# Mutating a nanobody against an HMA domain-containing protein

The target is an HMA domain-containing protein from the Parcubacteria group.

Target sequence, possibly a single domain of the protein: MAIIKKKYNVEGMHCGACATGIQMYLSNTDGVKNVSVDYNSKKAEVEYDDAKISDEGIAKAVSELGYTIKPE

Starting nanobody, numbered sequentially rather than by an antibody scheme: QVQLQESGGGLVQAGGSLRLSCAASGFTSSIHFDGWYRQAPGKEREFVAWIILSHLTLYADSVKGRFTISRDNAKNTVYLQMNSLKPEDTAVYYCARLEFLRGSAYQYWGQGTQVTVSS

Co-folded model of the target and the binder:
């Protein structure tokens, strides 16, 4: 088990409410400890438990809302 | 025209229960979060509960264990079951929806329903 803090690029956001929605969903996804999503910079920072979720799991969650997230 | 319409508010004694409903109509996206906010006199509107993608639930700390949000997808209706009500829960309760469509997200509000909890 390791707590990972990692930065991501977010693609497909057209408004600030998009960032809020991604942040809400990820914050309530199992294994995610903390998240911030910034619409203006198109960046996200996610702190997560790598025993519970991976980059792939984070990307899947974001894609369910219609957006794309990739590690920096 | 999209619409969120709340119902089920009223006057109830402390310790009692109420169930709020929010019927959604006119929406076209299948990707949405539904929830409830409330506003007491002289206070700002505060978060109560969300149901995210029809299954993942989130609650304000002040209502955890007492309130339950749920959704009937066939009726496009979200519910808030409020148990063990306290005078502090007195507020106008607003249904809210965040709808994701073509790379954008849109916030919608209902008109509100009054909940009054007497001591």
């Amino acid at each position: 088990m390791a707590i990972i803090k990692k930065k991501y690029n977010v693609e497909g956001m057209h408004c600030g409410a998009c960032a809020t929605g991604i942040q809400m969903y990820l914050s309530n996804t199992d294994g995610v400890k903390n998240v911030s999503v910034d619409y203006n910079s198109k960046k996200a920072e996610v702190e997560y438990d790598d025993a519970k979720i991976s980059d792939e799991g984070i990307a899947k969650a974001v894609s369910e809302l219609g957006y794309t997230i990739k590690p920096e | 025209q999209v619409q969120l319409q709340e119902s089920g508010g009223g006057l109830v004694q402390a310790g009692g229960s109420l169930r709020l409903s929010c019927a959604a109509s006119g929406f076209t996206s299948s990707i949405h979060f539904d929830g409830w906010y409330r506003q007491a006199p002289g206070k700002e509107r505060e978060f109560v509960a969300w149901i995210i993608l029809s299954h993942l639930t989130l609650y304000a700390d002040s209502v955890k264990g007492r309130f339950t949000i749920s959704r009937d997808n066939a009726k496009n209706t979200v519910y808030l079951q409020m148990n063990s009500l306290k005078p502090e829960d007195t507020a106008v309760y607003y249904c809210a929806r965040l709808e994701f469509l073509r790379g954008s997200a849109y916030q919608y509000w209902g008109q509100g329903t009054q909940v009054t909890v007497s001591s």

All structures and outcomes here are computed predictions, not experimental measurements.

## Candidate 1: L53R

In the binder's CDR2, L53 rests against target helix residues Y25 and L65. The L53R variant's predicted affinity sinks below that of the starting design, our baseline. No reliable pose emerges, but a charged side chain probably suits this hydrophobic patch poorly. Leucine stays.

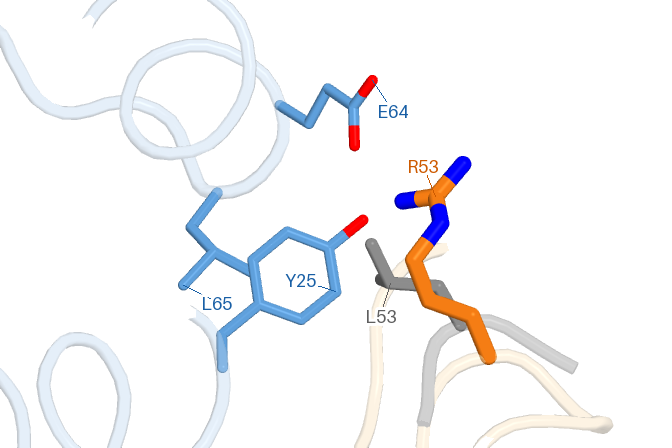
L53R near target Y25, E64 and L65, with the old side chain gray, the new one orange and target residues blue. Here and below, any dashes link polar atoms that lie close in one sampled model; the text goes by what most predictions agree on, which may be fewer bonds.

## Candidate 2: L58V

L58, also in CDR2, only grazes target N28. With L58V, binding rises, per the model. Valine now sits against N28, perhaps because its shorter, beta-branched shape fits this spot more easily. L58V enters the baseline.

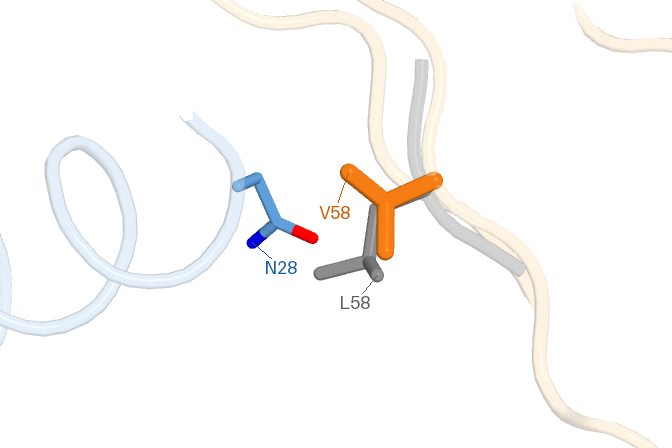
L58V beside target N28.

## Candidate 3: L53Y

This mutation puts tyrosine in place of the CDR2 leucine that touches target Y25 and L65. Against the baseline, L53Y is predicted to make a far poorer binder. The model cannot place it with confidence. Since arginine also loses here, the site may need a compact, nonpolar side chain, and L53 is kept.

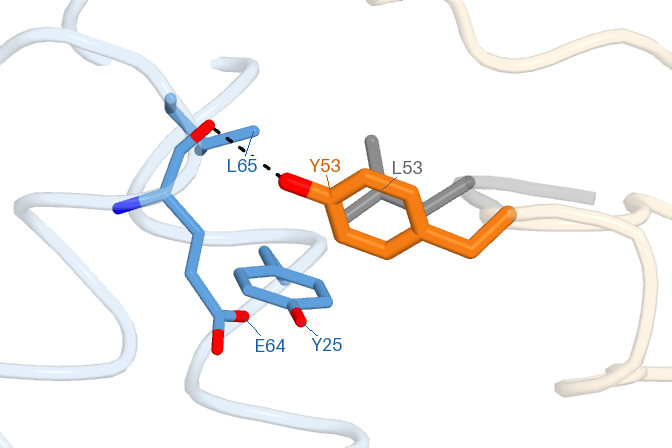
L53Y with target Y25, E64 and L65.

## Candidate 4: F100Y

F100 in CDR3 lies against target G21, L65 and Y67. The F100Y variant's predicted affinity falls far below the baseline, with no dependable pose. Tyrosine adds only a hydroxyl, so the likely problem is a snug site with no room or hydrogen-bond partner for it. Phenylalanine stays.

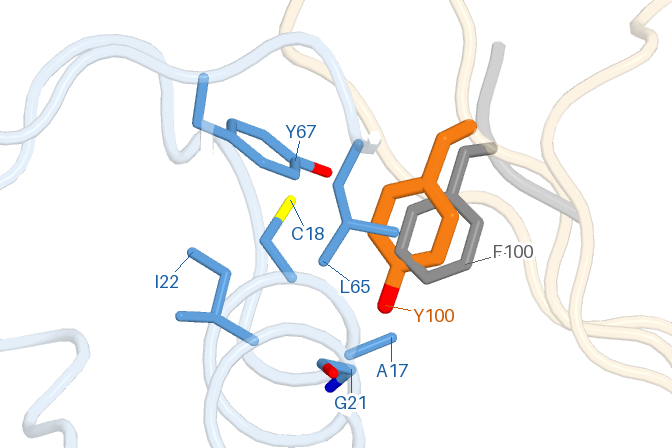
F100Y among target A17, C18, G21, I22, L65 and Y67.

## Candidate 5: F33Y, L53Y, F100M and G103L

These mutations span all three binder loops. F33 in CDR1 contacts target G21, M24 and L65, while L53 and F100 share target L65 with it. G103 in CDR3 makes a backbone-to-backbone hydrogen bond with target H14.

With all four mutations, modelled binding drops sharply, and the set is discarded. There is no trustworthy structure to inspect. L53Y is very costly alone and could account for the loss, so the other three cannot be judged separately.

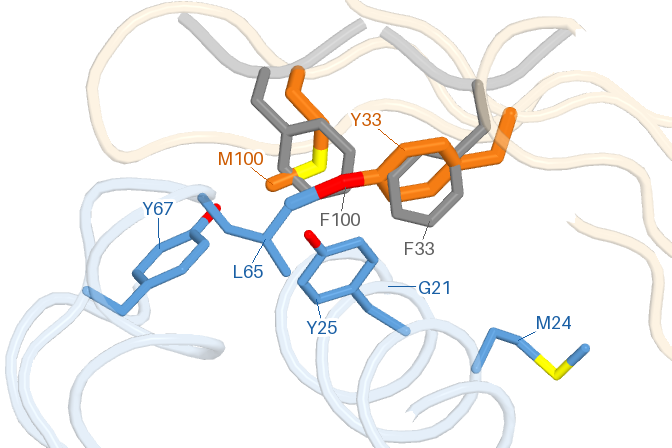
F33Y and F100M with target G21, M24, Y25, L65 and Y67.

## Candidate 6: W50I, L98S, S104L and A105L

W50 in CDR2 leans on target M24. In CDR3, L98 skims target A17, G21 and M24, S104 skims target H14, C15, C18 and Y67, and A105 nestles against target A17 and C18.

This combination is predicted to bind far more weakly than the baseline and is dropped. Its pose is uncertain. Shrinking two side chains while enlarging two others could create both gaps and crowding, though no single cause is isolated.

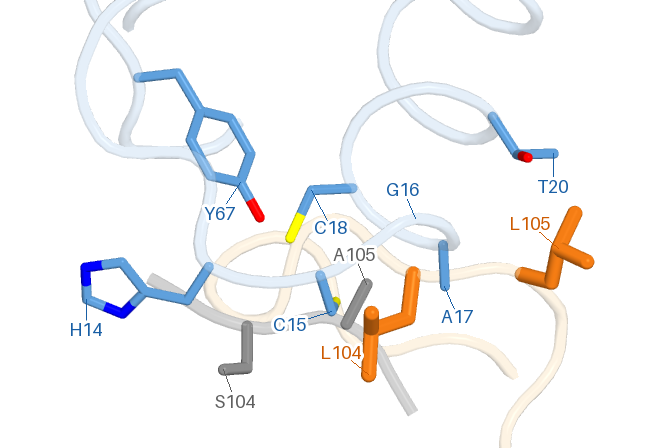
A105L and S104L, overlaid on the earlier design's pose, near target H14, C15, A17, C18 and Y67.

## Candidate 7: F33L, W50V, I52V and R102Q

Binder F33, W50 and I52 together cover target G21, M24, Y25 and L65, and R102 in CDR3 has a backbone hydrogen bond to target H14. The variant's expected affinity sinks far below the baseline, which stands. No convincing complex is found. Trimming three hydrophobic residues at once plausibly removes too much packing against the target's helices.

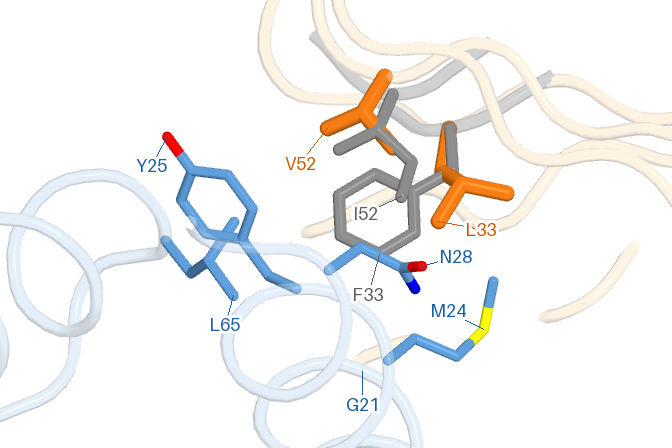
F33L and I52V, overlaid on the earlier design's pose, with target G21, M24, Y25, N28 and L65.

## Candidate 8: A105V

The binder's A105 sits against target A17 and C18. With valine there, binding drops, per the model. Valine touches the same two residues, so the contacts do not explain the loss, although the space may be tight for a branched side chain. Alanine is retained.

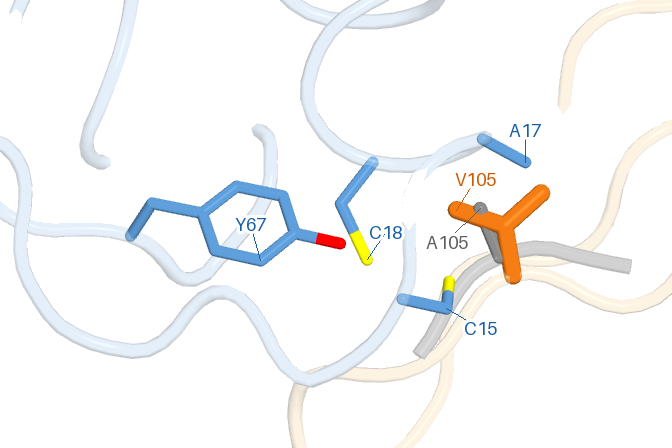
A105V near target C15, A17, C18 and Y67.

## Candidate 9: R102K

Binder R102 meets target H14 through a backbone hydrogen bond. Against the baseline, R102K is predicted to leave binding about unchanged. Lysine keeps both the bond and the positive charge, which suggests that arginine's particular side chain adds little. The mutation is not carried forward.

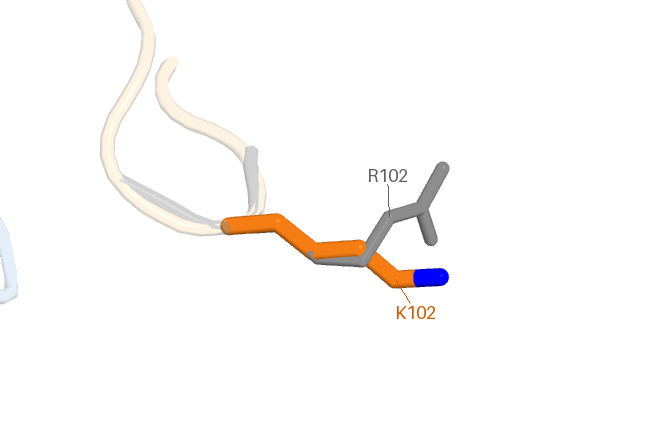
R102K, with no target residue close enough to draw.

## Candidate 10: I31L, F100W, R102T and S104F

I31 in CDR1 touches target L65, and F100 covers target G21, L65 and Y67. Binder R102 has its backbone bond to target H14, while S104 lightly brushes the same region.

Predicted affinity falls far below the baseline, and the candidate is set aside without a credible pose. Given the F100Y result, the bulkier tryptophan is a reasonable suspect, but any of the four mutations could contribute.

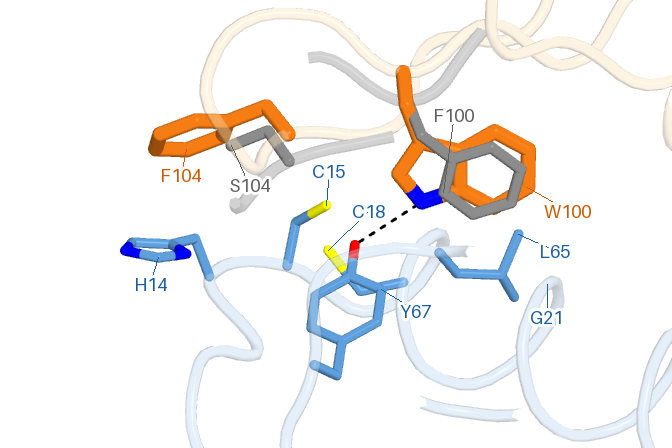
F100W and S104F with target H14, C15, C18, G21, L65 and Y67.

## Candidate 11: I31L, W50Y, S104Y and A105G

In the baseline, I31 contacts target L65, W50 contacts target M24, and A105 contacts target A17 and C18. S104 has only glancing contacts around target H14. With these four mutations, computed binding drops, so none is kept.

Y50 still reaches target M24, Y104 settles against target H14, and the unchanged I52 picks up target N28. However, binder L31 and G105 now hardly touch the target. The packing lost at those two positions may outweigh the gains, and glycine could also loosen CDR3.

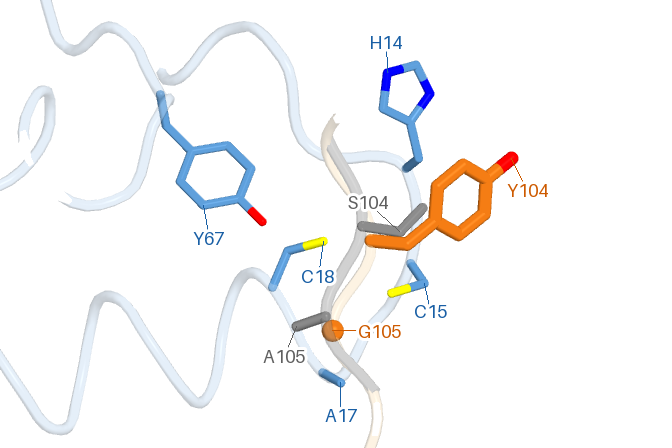
A105G and S104Y with target H14, C15, A17, C18 and Y67.

## Candidate 12: I31H

Here histidine replaces the CDR1 isoleucine that rests on target L65. I31H is predicted to make a much poorer binder than the baseline, and its placement is unresolved. A polar ring is probably a poor substitute for an aliphatic side chain against leucine. I31 stays.

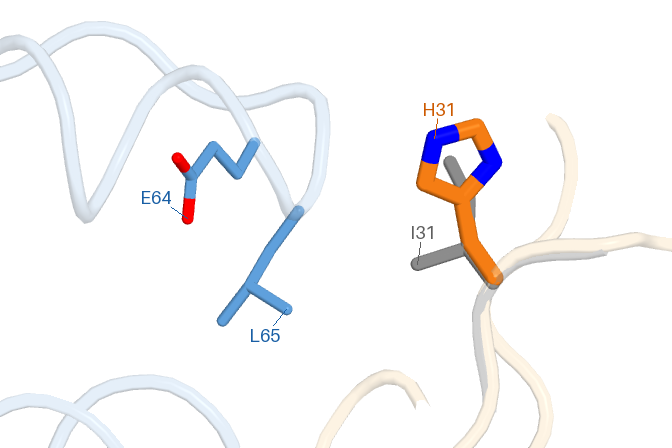
I31H beside target E64 and L65.

## Candidate 13: L56Q

L56 in CDR2 lies across target Y25 and N28. The L56Q variant's modelled affinity sinks below the baseline, so leucine remains.

Glutamine forms a hydrogen bond to the backbone of target N28. Elsewhere, binder F33 gains contact with target Y25, and G103 gains a backbone hydrogen bond to target H14. These additions apparently fail to repay the loss of leucine's packing, perhaps because glutamine must give up bonds to water to make its new one.

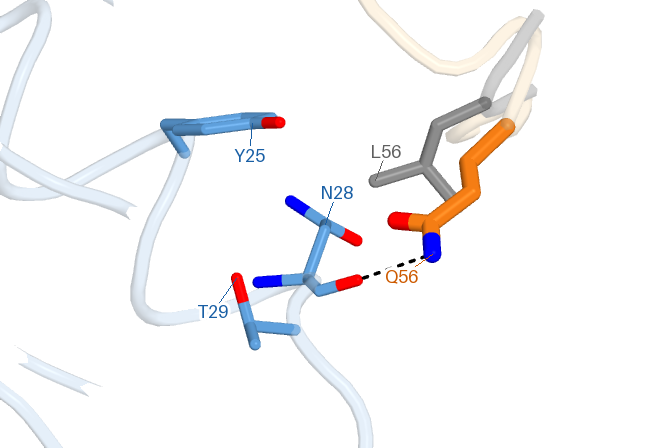
L56Q with target Y25, N28 and T29.

## Candidate 14: S104W

The small CDR3 residue S104 only just reaches target H14, C15, C18 and Y67. With S104W, binding rises, per the model. Tryptophan lies against H14 and C15 in the target's loop, where its broad ring likely covers surface that serine leaves open. S104W joins L58V in the baseline.

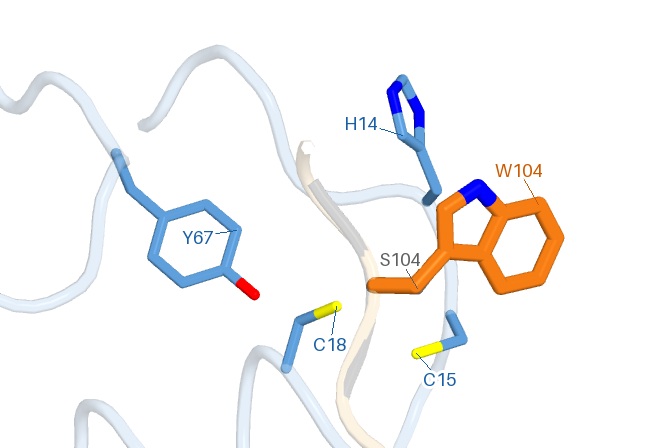
S104W with target H14, C15, C18 and Y67.

## Candidate 15: L98V

L98 in CDR3 makes light contact with target A17, G21 and M24. Against the baseline, L98V is predicted to give a poorer binder. Valine has no consistent contact with the target, although binder I52 now reaches target M24. Leucine may fill useful space or support neighboring side chains even with such light contacts, and it is kept.

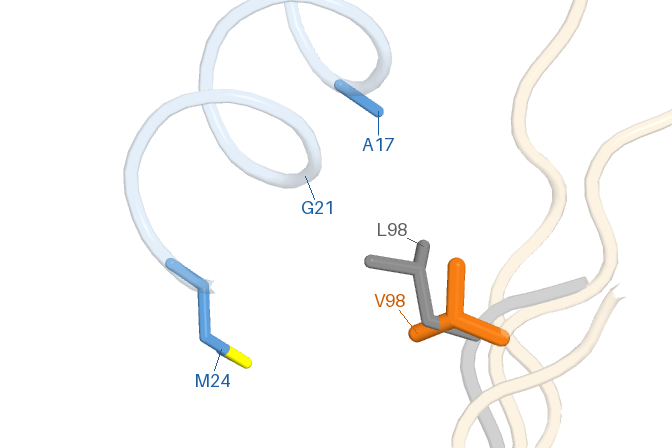
L98V near target A17, G21 and M24.

## Candidate 16: I52L, H55D, L56I and W104D

In CDR2, I52 sits against target Y25, H55 grazes it, and L56 spans target Y25 and N28. Binder W104 covers target H14 and C15. The variant's predicted affinity stays about level with the baseline, which is retained.

L52 spreads across target M24, Y25 and N28, while D55 has no lasting contact and I56 loosens. D104 loses target C15 but keeps H14 and adds a backbone hydrogen bond to target Y67. Binder F33 and L53 also pick up target Y25 and E64, respectively. Gains and losses may cancel, so the tie does not show that each mutation is neutral.

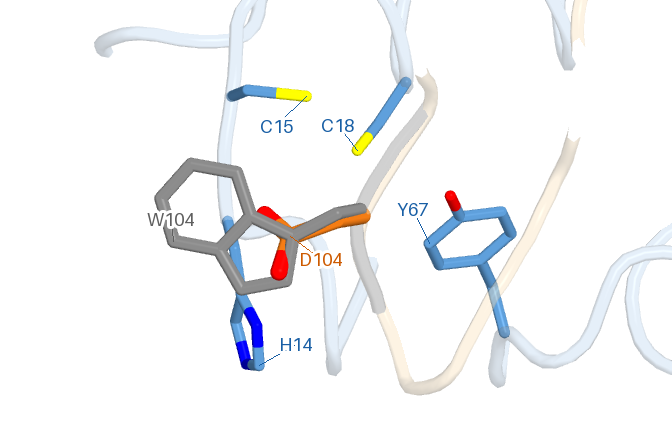
W104D with target H14, C15, C18 and Y67.

## Candidate 17: R102K

The lysine mutation is now made in the baseline containing W104, where R102 only brushes target H14. Binding holds about steady, per the model. Lysine makes the same faint contact, again suggesting a minor role for this side chain. The baseline is unchanged.

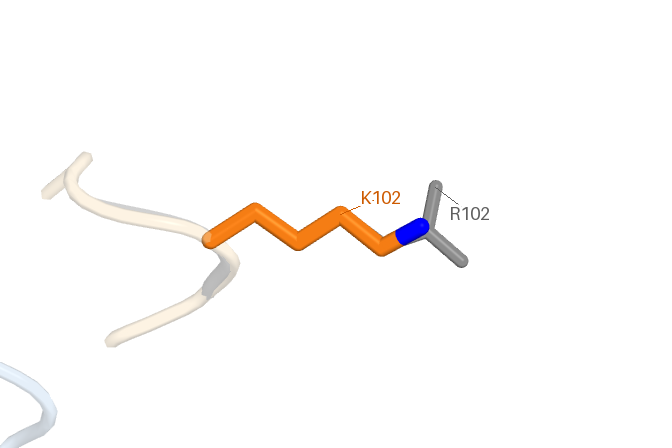
R102K, with no target residue near enough to be shown.

## Candidate 18: Q107F

Q107 in CDR3 has no persistent contact with the target. Against the baseline, Q107F is predicted to make a better binder. Phenylalanine settles onto target helix residues A17 and T20, probably extending the hydrophobic interface over their methyl groups. Q107F is carried forward with L58V and S104W.

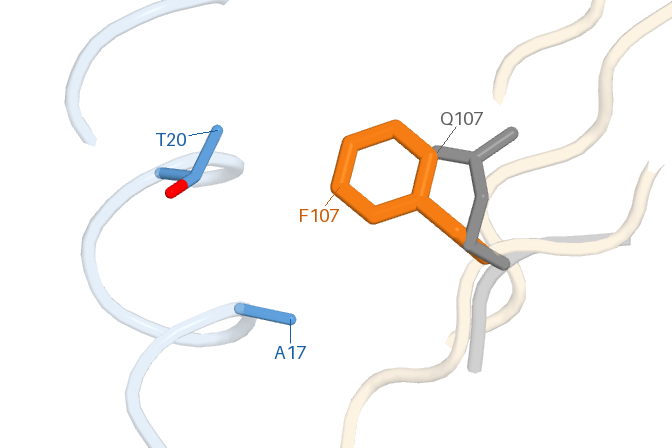
Q107F beside target A17 and T20.

## Candidate 19: I52L, S54R, H55D and R102D

In CDR2, I52 contacts target Y25, H55 skims it, and S54 has no regular target partner. Binder R102 grazes target H14. The variant's predicted affinity rises above the baseline, and all four mutations are kept.

L52 now covers target M24, Y25 and N28. R54 forms a salt bridge with target E64, although it also comes close to the like charge of target K60. D55 makes no stable contact, and D102 still only grazes H14. Binder F33 gains target Y25 and L53 gains target E64, while L56 loses its packing against target N28.

The salt bridge and broader packing are plausible reasons for the gain. I52L and H55D also appear in candidate 16, but with different companions, so no single mutation can take the credit.

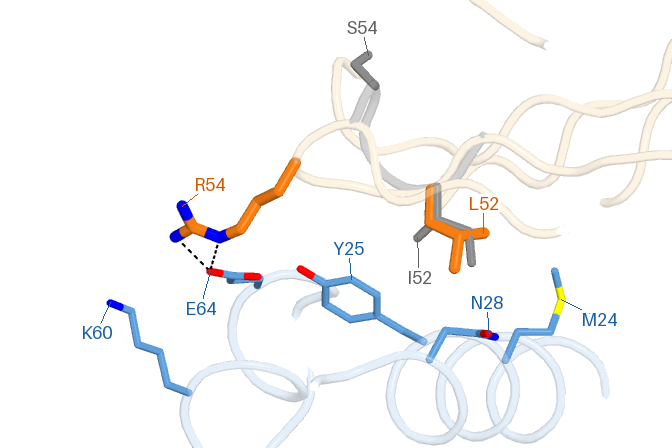
I52L and S54R with target M24, Y25, N28, K60 and E64.

## The resulting design

Candidate 19 is the best overall, carrying I52L, S54R, H55D, L58V, R102D, S104W and Q107F. It is predicted to bind far better than the starting nanobody, with a confidently modelled interface.

Final sequence: QVQLQESGGGLVQAGGSLRLSCAASGFTSSIHFDGWYRQAPGKEREFVAWILLRDLTVYADSVKGRFTISRDNAKNTVYLQMNSLKPEDTAVYYCARLEFLDGWAYFYWGQGTQVTVSS

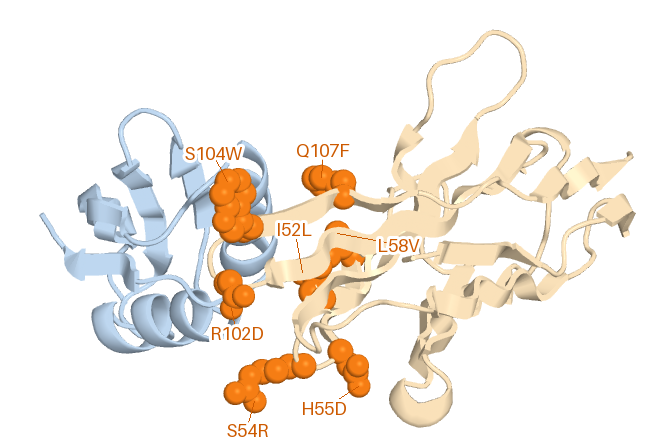
The whole final complex, with the target pale blue, the binder pale orange and side chains that differ from the start as orange spheres.

## What this target wants from a binder

The predictions favor a closely fitted hydrophobic core over target G21, M24, Y25, L65 and Y67. Single mutations support keeping binder I31, L53, L56 and L98 as aliphatic residues of their present size, and F100 as a ring without a hydroxyl. The aromatic F33 and W50 also belong to this core, though they are only changed in combinations.

Around target H14 to C18, the favored design keeps the backbone hydrogen bond from binder G103 and a small alanine at 105. The isolated gains in predicted binding come where contact starts out faint or absent: valine at 58 against target N28, tryptophan at 104 against target H14 and C15, and phenylalanine at 107 against target A17 and T20. Leucine at 52 and an arginine at 54 facing target E64 are supported only as part of a group. Binder positions 55 and 102 appear more tolerant.

The predictions argue against polar or charged replacements at binder positions 31, 53 and 56, extra bulk at 53, 100 or 105, a shorter side chain at 98, and trimming several core residues together.